Target, a putative nucleotidyltransferase from Streptococcus: MLHHYLNTARTQMNKYLSGDKVKPKKYFYALRPILACRWIEKYHSIPPILFDDLVKELLPDEMKEHVSRLLDIKINSPEGMEIEPIKPIQDYILDNIQELDAYIQNVTEEKKEWETLNQFFLEELGHD

Starting antibody Fv: VH: QVQLQQSDAELVKPGASVKISCKASGYSFPGFYIHWVKQKPEQGLEWIGYIYSYNGVTKYNEKFKGKATLTADKSSSTAYMQLNSLTSEDSAVYFCKMTSPRYWGQGTTLTVSS VL: DIVMTQSQKFMSTSLGNRVSVTCKASQNIDDRIAWFQQKPGQSPKTLIYSAKWRASGVPDRFTGSGSGTDFTLTINNVQSEDLAEYFCQQYYSNILTFGGGTKLEIK

The two are predicted to dock like this:
Amino acid sequence: MLHHYLNTARTQMNKYLSGDKVKPKKYFYALRPILACRWIEKYHSIPPILFDDLVKELLPDEMKEHVSRLLDIKINSPEGMEIEPIKPIQDYILDNIQELDAYIQNVTEEKKEWETLNQFFLEELGHD
Amino acid sequence: QVQLQQSDAELVKPGASVKISCKASGYSFPGFYIHWVKQKPEQGLEWIGYIYSYNGVTKYNEKFKGKATLTADKSSSTAYMQLNSLTSEDSAVYFCKMTSPRYWGQGTTLTVSS
Amino acid sequence: DIVMTQSQKFMSTSLGNRVSVTCKASQNIDDRIAWFQQKPGQSPKTLIYSAKWRASGVPDRFTGSGSGTDFTLTINNVQSEDLAEYFCQQYYSNILTFGGGTKLEIK
């Protein structure tokens, strides 16, 4: 679940958000999976469906103004319109991708260690 | 905006211990990794280890096990590195940084001299 | 550990020229590389991360390229303030490793 969300955010960043012009809706396609990862990290539970619930709980106060302006742009813009990149939002996305990648590596390493220990214990039991 | 503010330079005697702090500000999600890095004059950068601020999980470069101890205070968003049994080889500038490559602390110069 | 190699320890150039600093990883690191500038007595300053993404406040004459194992930092129209040491760093692994650095000098 974490791995899927992080890969979704990374893909959106690489494909749609790294150029000179970006579509506003693509930011939400990256932000939502990032906030879902942060929810799972904090609560170890299924993230809420509503983006507003993720934002309220997890988005930093300094980012709320930027996301509010982005939402205004998206609502008031023609479908498919491109804008200049919003640097604070892109920086936030890339920062979280890196920190979450580190977190996911640790969770994956713990799982592999546990699976190795489980296999060892099963083999010891099976010898008798 | 995220900032990493380190404690002031230290001048200490051999055999002593020192504790360097790294306070993160402008950052409000559940946790982040703080890495510590050593730089001696005319030498490269050496990774010491990390601590995850939320739960205190650490990983150390084997070279620094027993030399460095990493701790964190989640409530103050501050990470600490204690260096023990100081020798002249520990004289260096020590940086904290996040996994995100955008953020470095300003560095803390440690001078171990008799 | 992932070894990061900067084969050129020193590079000389003239103001206004274009220079390229190279870095090679011992294994595939995708785009998880950063480039730093460091001047004497200062902390490293981030120039590029995610191989090609310019950090805030960094002039657009700095560009990054490459993926996998071979990476390049390019400085177009070199200015006097660009005279510094440049390091690469991988963050593909939670064990961070750094290139040995490349010092940029004026002829």

The site is mostly helical. It centres on an acid-rich stretch from Asp91 to Glu109, with Arg38, Glu41 and Lys42 nearby. Numbering is sequential along each chain; antibody residues are marked VH or VL, and unmarked residues are the target's. All structures and binding changes here are computed, and none is measured experimentally.

## Variant 1: VH R102Y

VH Arg102, in CDR-H3, forms salt bridges with Asp91 and Asp95. With tyrosine there, the modelled interaction gets much weaker, and no reliable pose emerges. A neutral ring probably cannot replace a positive charge shared between two carboxylates.

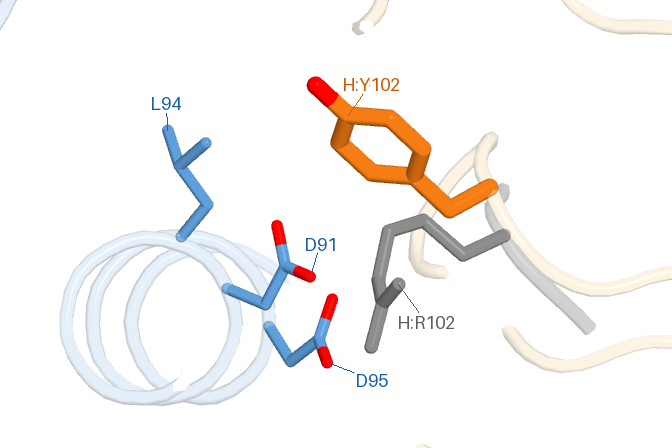
VH R102Y near Asp91, Leu94 and Asp95, with the old side chain gray, the new one orange and target residues blue. Dashes in these pictures mark polar contacts in a single prediction; only those that persist from model to model count as bonds in the text.

## Variant 2: VL R54E

VL Arg54, in CDR-L2, only grazes Lys87. The charge reversal is predicted to be neutral. The glutamate hydrogen-bonds to Lys87 through its backbone, so side-chain charge seems to matter little here.

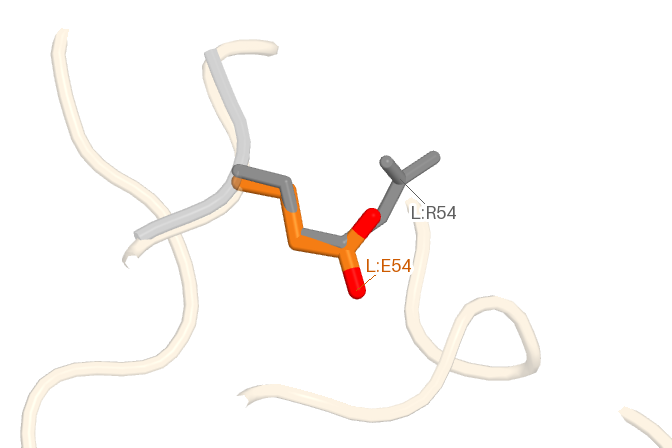
VL R54E, with no target residue near enough to draw.

## Variant 3: VH K59I

VH Lys59, in CDR-H2, makes marginal contact with Glu109. Isoleucine is predicted to be harmless. It finds no lasting partner, and new packing elsewhere (VH Pro30 on Glu41, VL Trp53 on Leu17) brings no net gain. The starting design remains the incumbent.

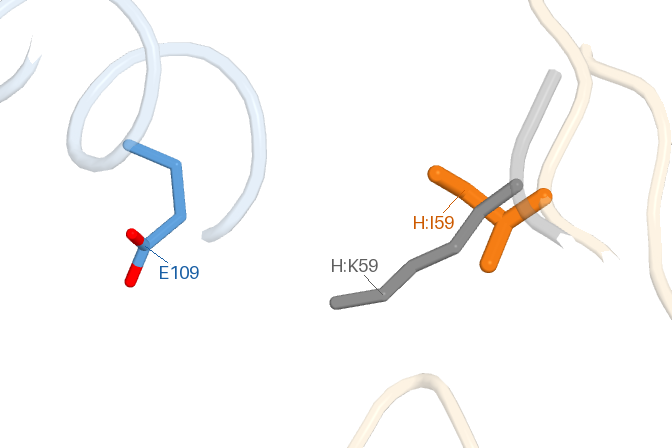
VH K59I beside Glu109.

## Variant 4: VH Y54R

VH Tyr54, also in CDR-H2, brushes Lys42. Arginine is predicted to improve binding, and this variant becomes the incumbent. The new side chain packs against Glu41 and Lys42 and hydrogen-bonds to the Lys42 backbone, while VL Ser50 gains a hydrogen bond to Gln98. Arginine's reach and hydrogen-bond donors, with an acid nearby, probably account for the gain.

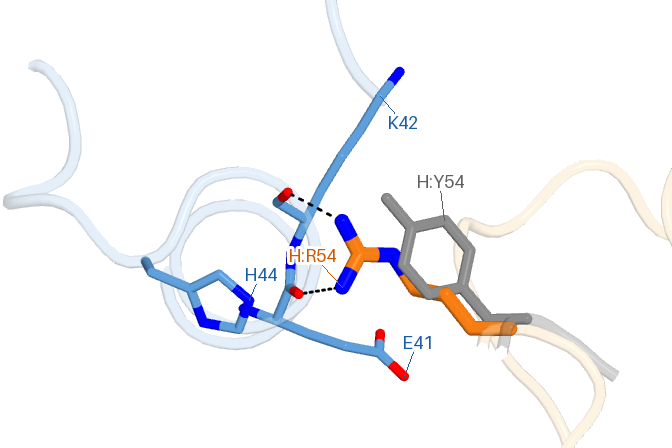
VH Y54R with Glu41, Lys42 and His44.

## Variant 5: VH F29Y and VH R54Y

VH Phe29, in CDR-H1, rests on Arg38 and Asn96, and VH Arg54 engages Glu41 and Lys42. The pair is predicted to be strongly deleterious. VH Tyr29 keeps only Arg38, and the restored VH Tyr54 has no stable contact. Backbone hydrogen bonds from VH Gly31 to Arg38 and VH Tyr33 to Glu99 also vanish. Undoing the arginine probably contributes, but the added hydroxyl's share is unknown.

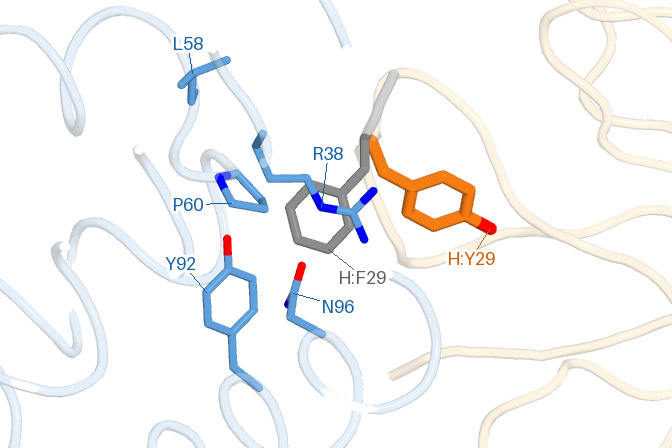
VH F29Y among Arg38, Pro60, Tyr92 and Asn96.

## Variant 6: VH Y52L

VH Tyr52, in CDR-H2, hydrogen-bonds to Glu41 and packs against the target's Tyr103. Leucine is predicted to impair binding severely, leaving the complex without a dependable pose. It lacks both the hydroxyl and the flat ring that presumably let tyrosine link these two parts of the site.

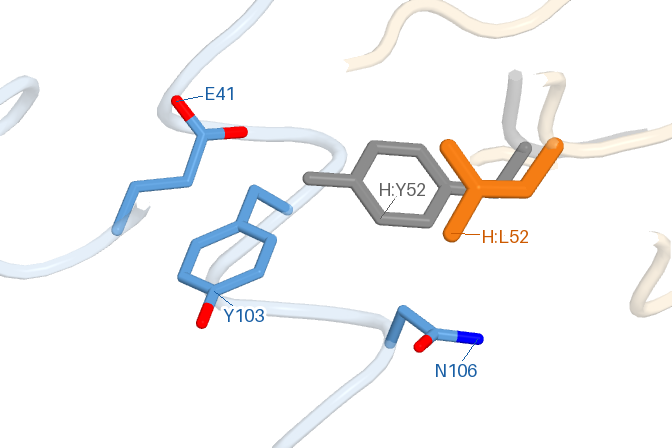
VH Y52L near the target's Glu41, Tyr103 and Asn106.

## Variant 7: VH S100D and VL K52T

VH Ser100, in CDR-H3, hydrogen-bonds to Asp95 and Gln98, and through its backbone to Glu99. VL Lys52, in CDR-L2, skims Ser18. The modelled interaction gets far weaker, and the binding pose becomes uncertain. An aspartate next to Asp95 and Glu99 is the likelier cause, although this variant cannot separate the mutations.

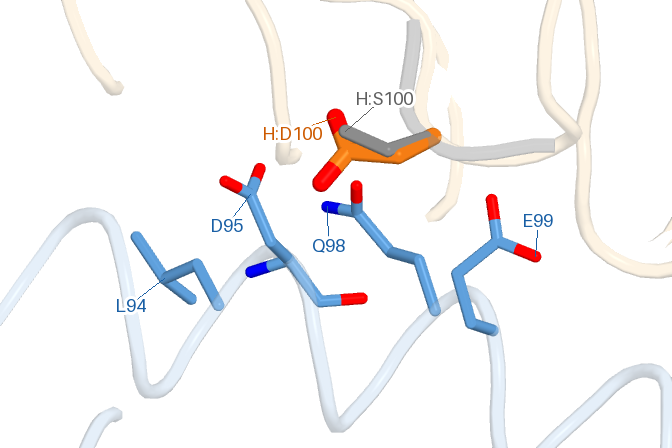
VH S100D, overlaid on the earlier design's pose, with Asp95, Gln98 and Glu99.

## Variant 8: VH G31E and VL N94M

VH Gly31, in CDR-H1, makes a backbone hydrogen bond to Arg38. VL Asn94, in CDR-L3, hydrogen-bonds to the Ala102 backbone and packs on Ala102 and Gln105. Together the mutations are predicted to be harmful. The glutamate adds a salt bridge to Arg38, but methionine keeps only the Ala102 packing, and the bond from VL Ser50 to Gln98 disappears. Either losing the amide or giving up glycine's flexibility could outweigh the new ion pair.

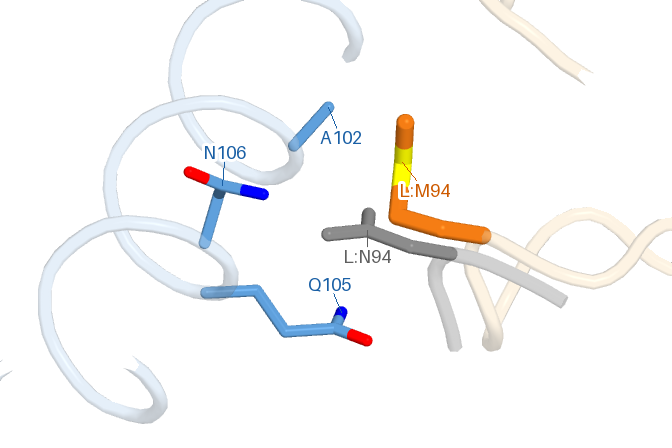
VL N94M beside Ala102, Gln105 and Asn106.

## Variant 9: VH Y52E

Glutamate replaces VH Tyr52, the partner of the target's Glu41 and Tyr103. The mutation is predicted to be highly deleterious. Both contacts go, the carboxylate sits close to Glu41, and VH Arg54 stops packing on Lys42. Repulsion may contribute, but leucine also fared badly, which points to the loss of tyrosine itself.

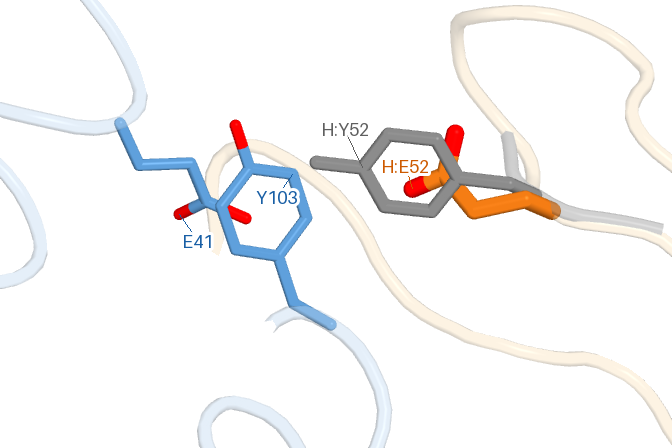
VH Y52E facing the target's Glu41 and Tyr103.

## Variant 10: VH G26H and VH Y27K

In CDR-H1, VH Gly26 lightly touches Glu62, and VH Tyr27 has no consistent partner. The modelled interaction is essentially unchanged. Histidine packs against Glu62 and hydrogen-bonds to it, while lysine finds nothing. A peripheral bond like this may be too exposed to water to add much.

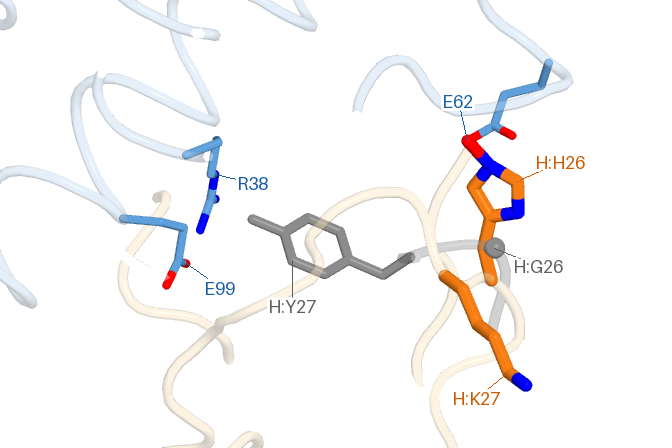
VH G26H and VH Y27K with Arg38, Glu62 and Glu99.

## Variant 11: VH V57S and VH Y103L

VH Val57, in CDR-H2, just reaches Asn106. VH Tyr103, in CDR-H3, packs on Asp95 and hydrogen-bonds to it. The modelled interaction gets stronger, and both mutations enter the incumbent.

Neither new residue does much directly: serine grazes Glu110, and leucine has no steady contact. VH Tyr27, however, now packs on Met63, bonds through its backbone to Glu62, and hydrogen-bonds to the backbone of the target's Tyr92. Meanwhile VH Met98 stops packing on Glu99, and the bonds from VL Tyr49 to Asp91 and VL Ser50 to Gln98 are lost. The interface may have resettled in favor of CDR-H1, though neither mutation can be credited alone.

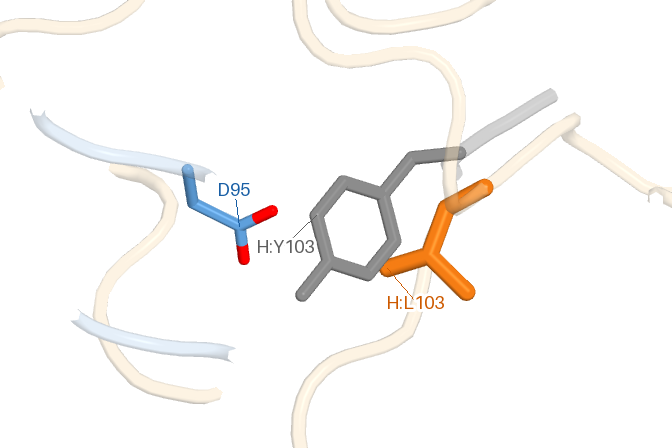
VH Y103L next to Asp95.

## Variant 12: VH G31L and VH P101I

VH Gly31 holds Arg38 through its backbone, and VH Pro101, in CDR-H3, has slight contact with Gln98. This combination is predicted to impair binding. Leucine preserves the Arg38 bond, and both the isoleucine backbone and VH Ser100 gain bonds to Gln98, but VH Tyr27 loses its bonds to Glu62 and Tyr92. Replacing a glycine and a proline may alter the loop shapes that position it.

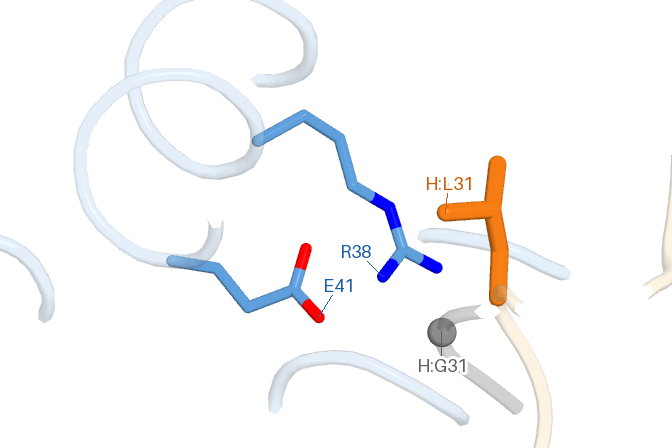
VH G31L near Arg38 and Glu41.

## Variant 13: VH F32Y and VH Y33F

In CDR-H1, VH Phe32 packs on Arg38, Asp95 and Glu99. VH Tyr33 lies against the target's Ala102, Tyr103 and Asn106, hydrogen-bonding to Asn106 and, through its backbone, to Glu99. The exchange is predicted to be neutral. VH Tyr32 retains only Glu99. VH Phe33 keeps the packing and backbone bond, but both it and VL Asn94 lose their bonds to Asn106. The ring at VH 33 appears to matter more than its hydroxyl.

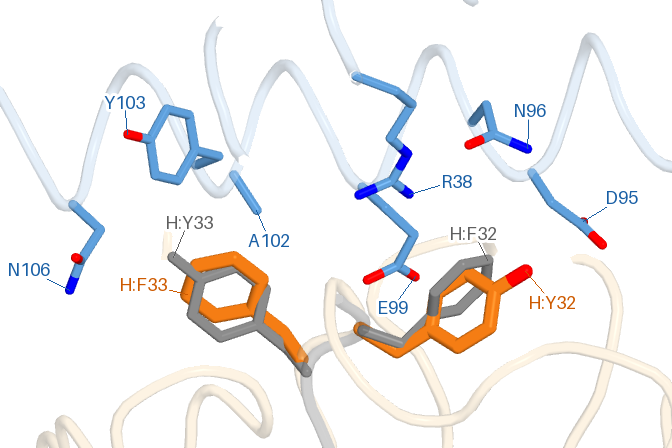
VH F32Y and VH Y33F with the target's Arg38, Asp95, Glu99, Ala102, Tyr103 and Asn106.

## Variant 14: VH S100D

VH Ser100 now packs on Asp95 and Gln98 and hydrogen-bonds to Asp95 and Glu99. On its own, aspartate is predicted to be very harmful, and no trustworthy pose results. It probably replaces a hydroxyl donor with a charge that repels both acids, which would suffice to explain variant 7.

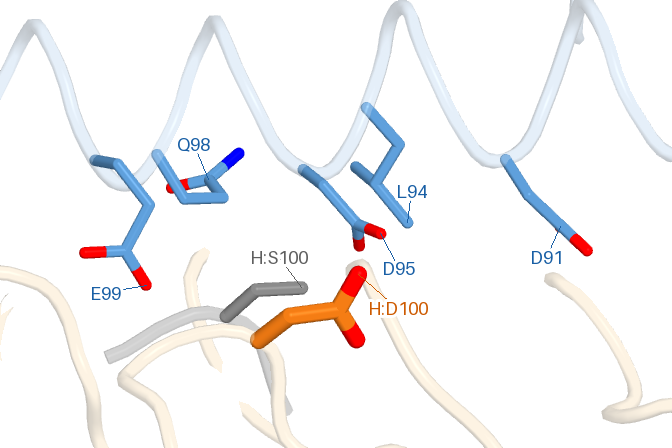
VH S100D, superimposed on the earlier design's pose, with Asp91, Asp95, Gln98 and Glu99.

## Variant 15: VH M98H

VH Met98, in CDR-H3, has only glancing contact with Asp95 and Glu99. Histidine is predicted to be beneficial and joins the incumbent. It scarcely touches Glu99, and the only gain elsewhere is VL Trp53 packing on Met13. These contacts do not clearly explain the improvement.

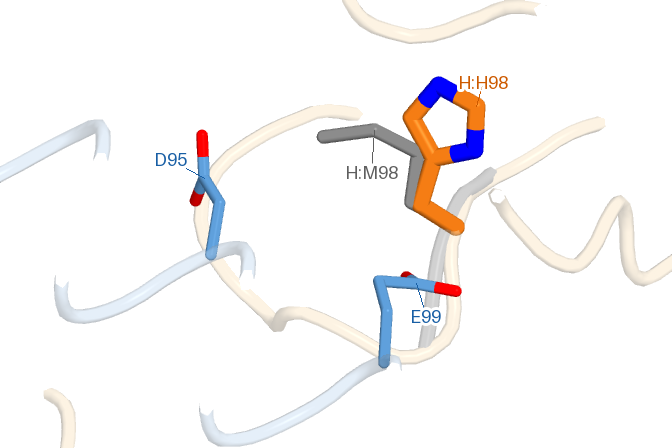
VH M98H near Asp95 and Glu99.

## Variant 16: VH R54F

VH Arg54 packs on Glu41 and Lys42 and now forms a salt bridge with Glu41, despite lying near the like-charged Arg38. With phenylalanine, the modelled interaction gets much weaker. The ring keeps only Lys42, and VH Tyr27 loses contacts with Glu62 and Asp95, although the VL Asn94 backbone gains a bond to Gln105. As with tyrosine, an aromatic ring seems unable to replace arginine's hold on Glu41.

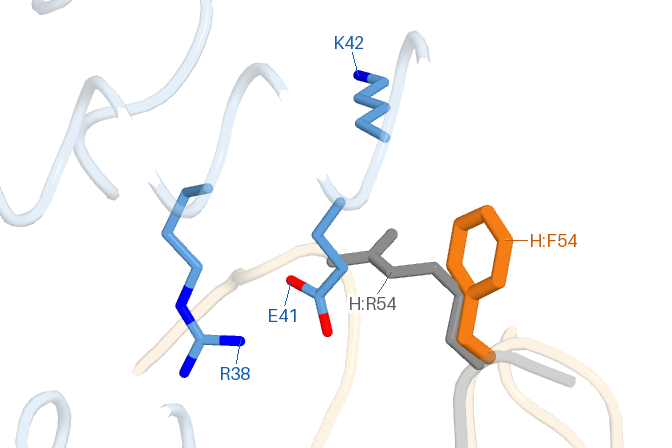
VH R54F with Arg38, Glu41 and Lys42.

## The resulting design

The best design is variant 15, carrying VH Y54R, V57S, M98H and Y103L. It has a confidently modelled interface and is predicted to bind much more strongly than the start.

Sequence: VH: QVQLQQSDAELVKPGASVKISCKASGYSFPGFYIHWVKQKPEQGLEWIGYIYSRNGSTKYNEKFKGKATLTADKSSSTAYMQLNSLTSEDSAVYFCKHTSPRLWGQGTTLTVSS VL: DIVMTQSQKFMSTSLGNRVSVTCKASQNIDDRIAWFQQKPGQSPKTLIYSAKWRASGVPDRFTGSGSGTDFTLTINNVQSEDLAEYFCQQYYSNILTFGGGTKLEIK

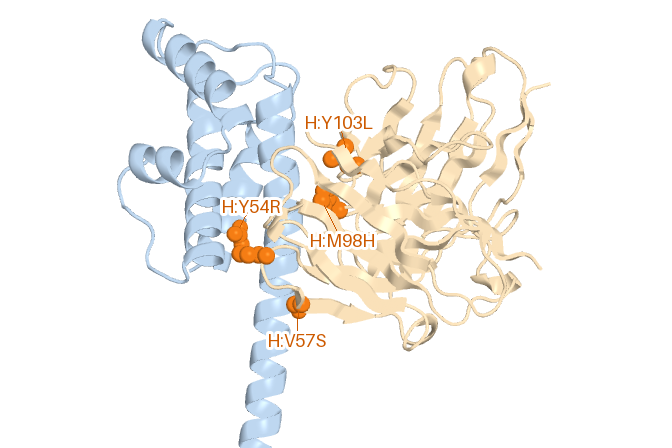
The final complex, with the target pale blue, the antibody pale orange and side chains that differ from the start as orange spheres.

The predictions favor meeting this target's acids with positive charges and hydrogen-bond donors: arginine at VH 102 for Asp91 and Asp95, serine at VH 100 for Asp95, and tyrosine at VH 52 and arginine at VH 54 for Glu41. An aromatic ring at VH 33 covers Ala102, Tyr103 and Asn106. On less direct evidence, they also favor keeping VH Tyr27 against Glu62, Met63, Tyr92 and Asp95, along with VH Gly31, VH Pro101 and VL Asn94.

They disfavor acids at VH 52 or VH 100, leucine at VH 52, and aromatic replacements for either of those arginines. Extra hydrogen bonds or salt bridges are not expected to help reliably, especially when existing contacts are lost in exchange.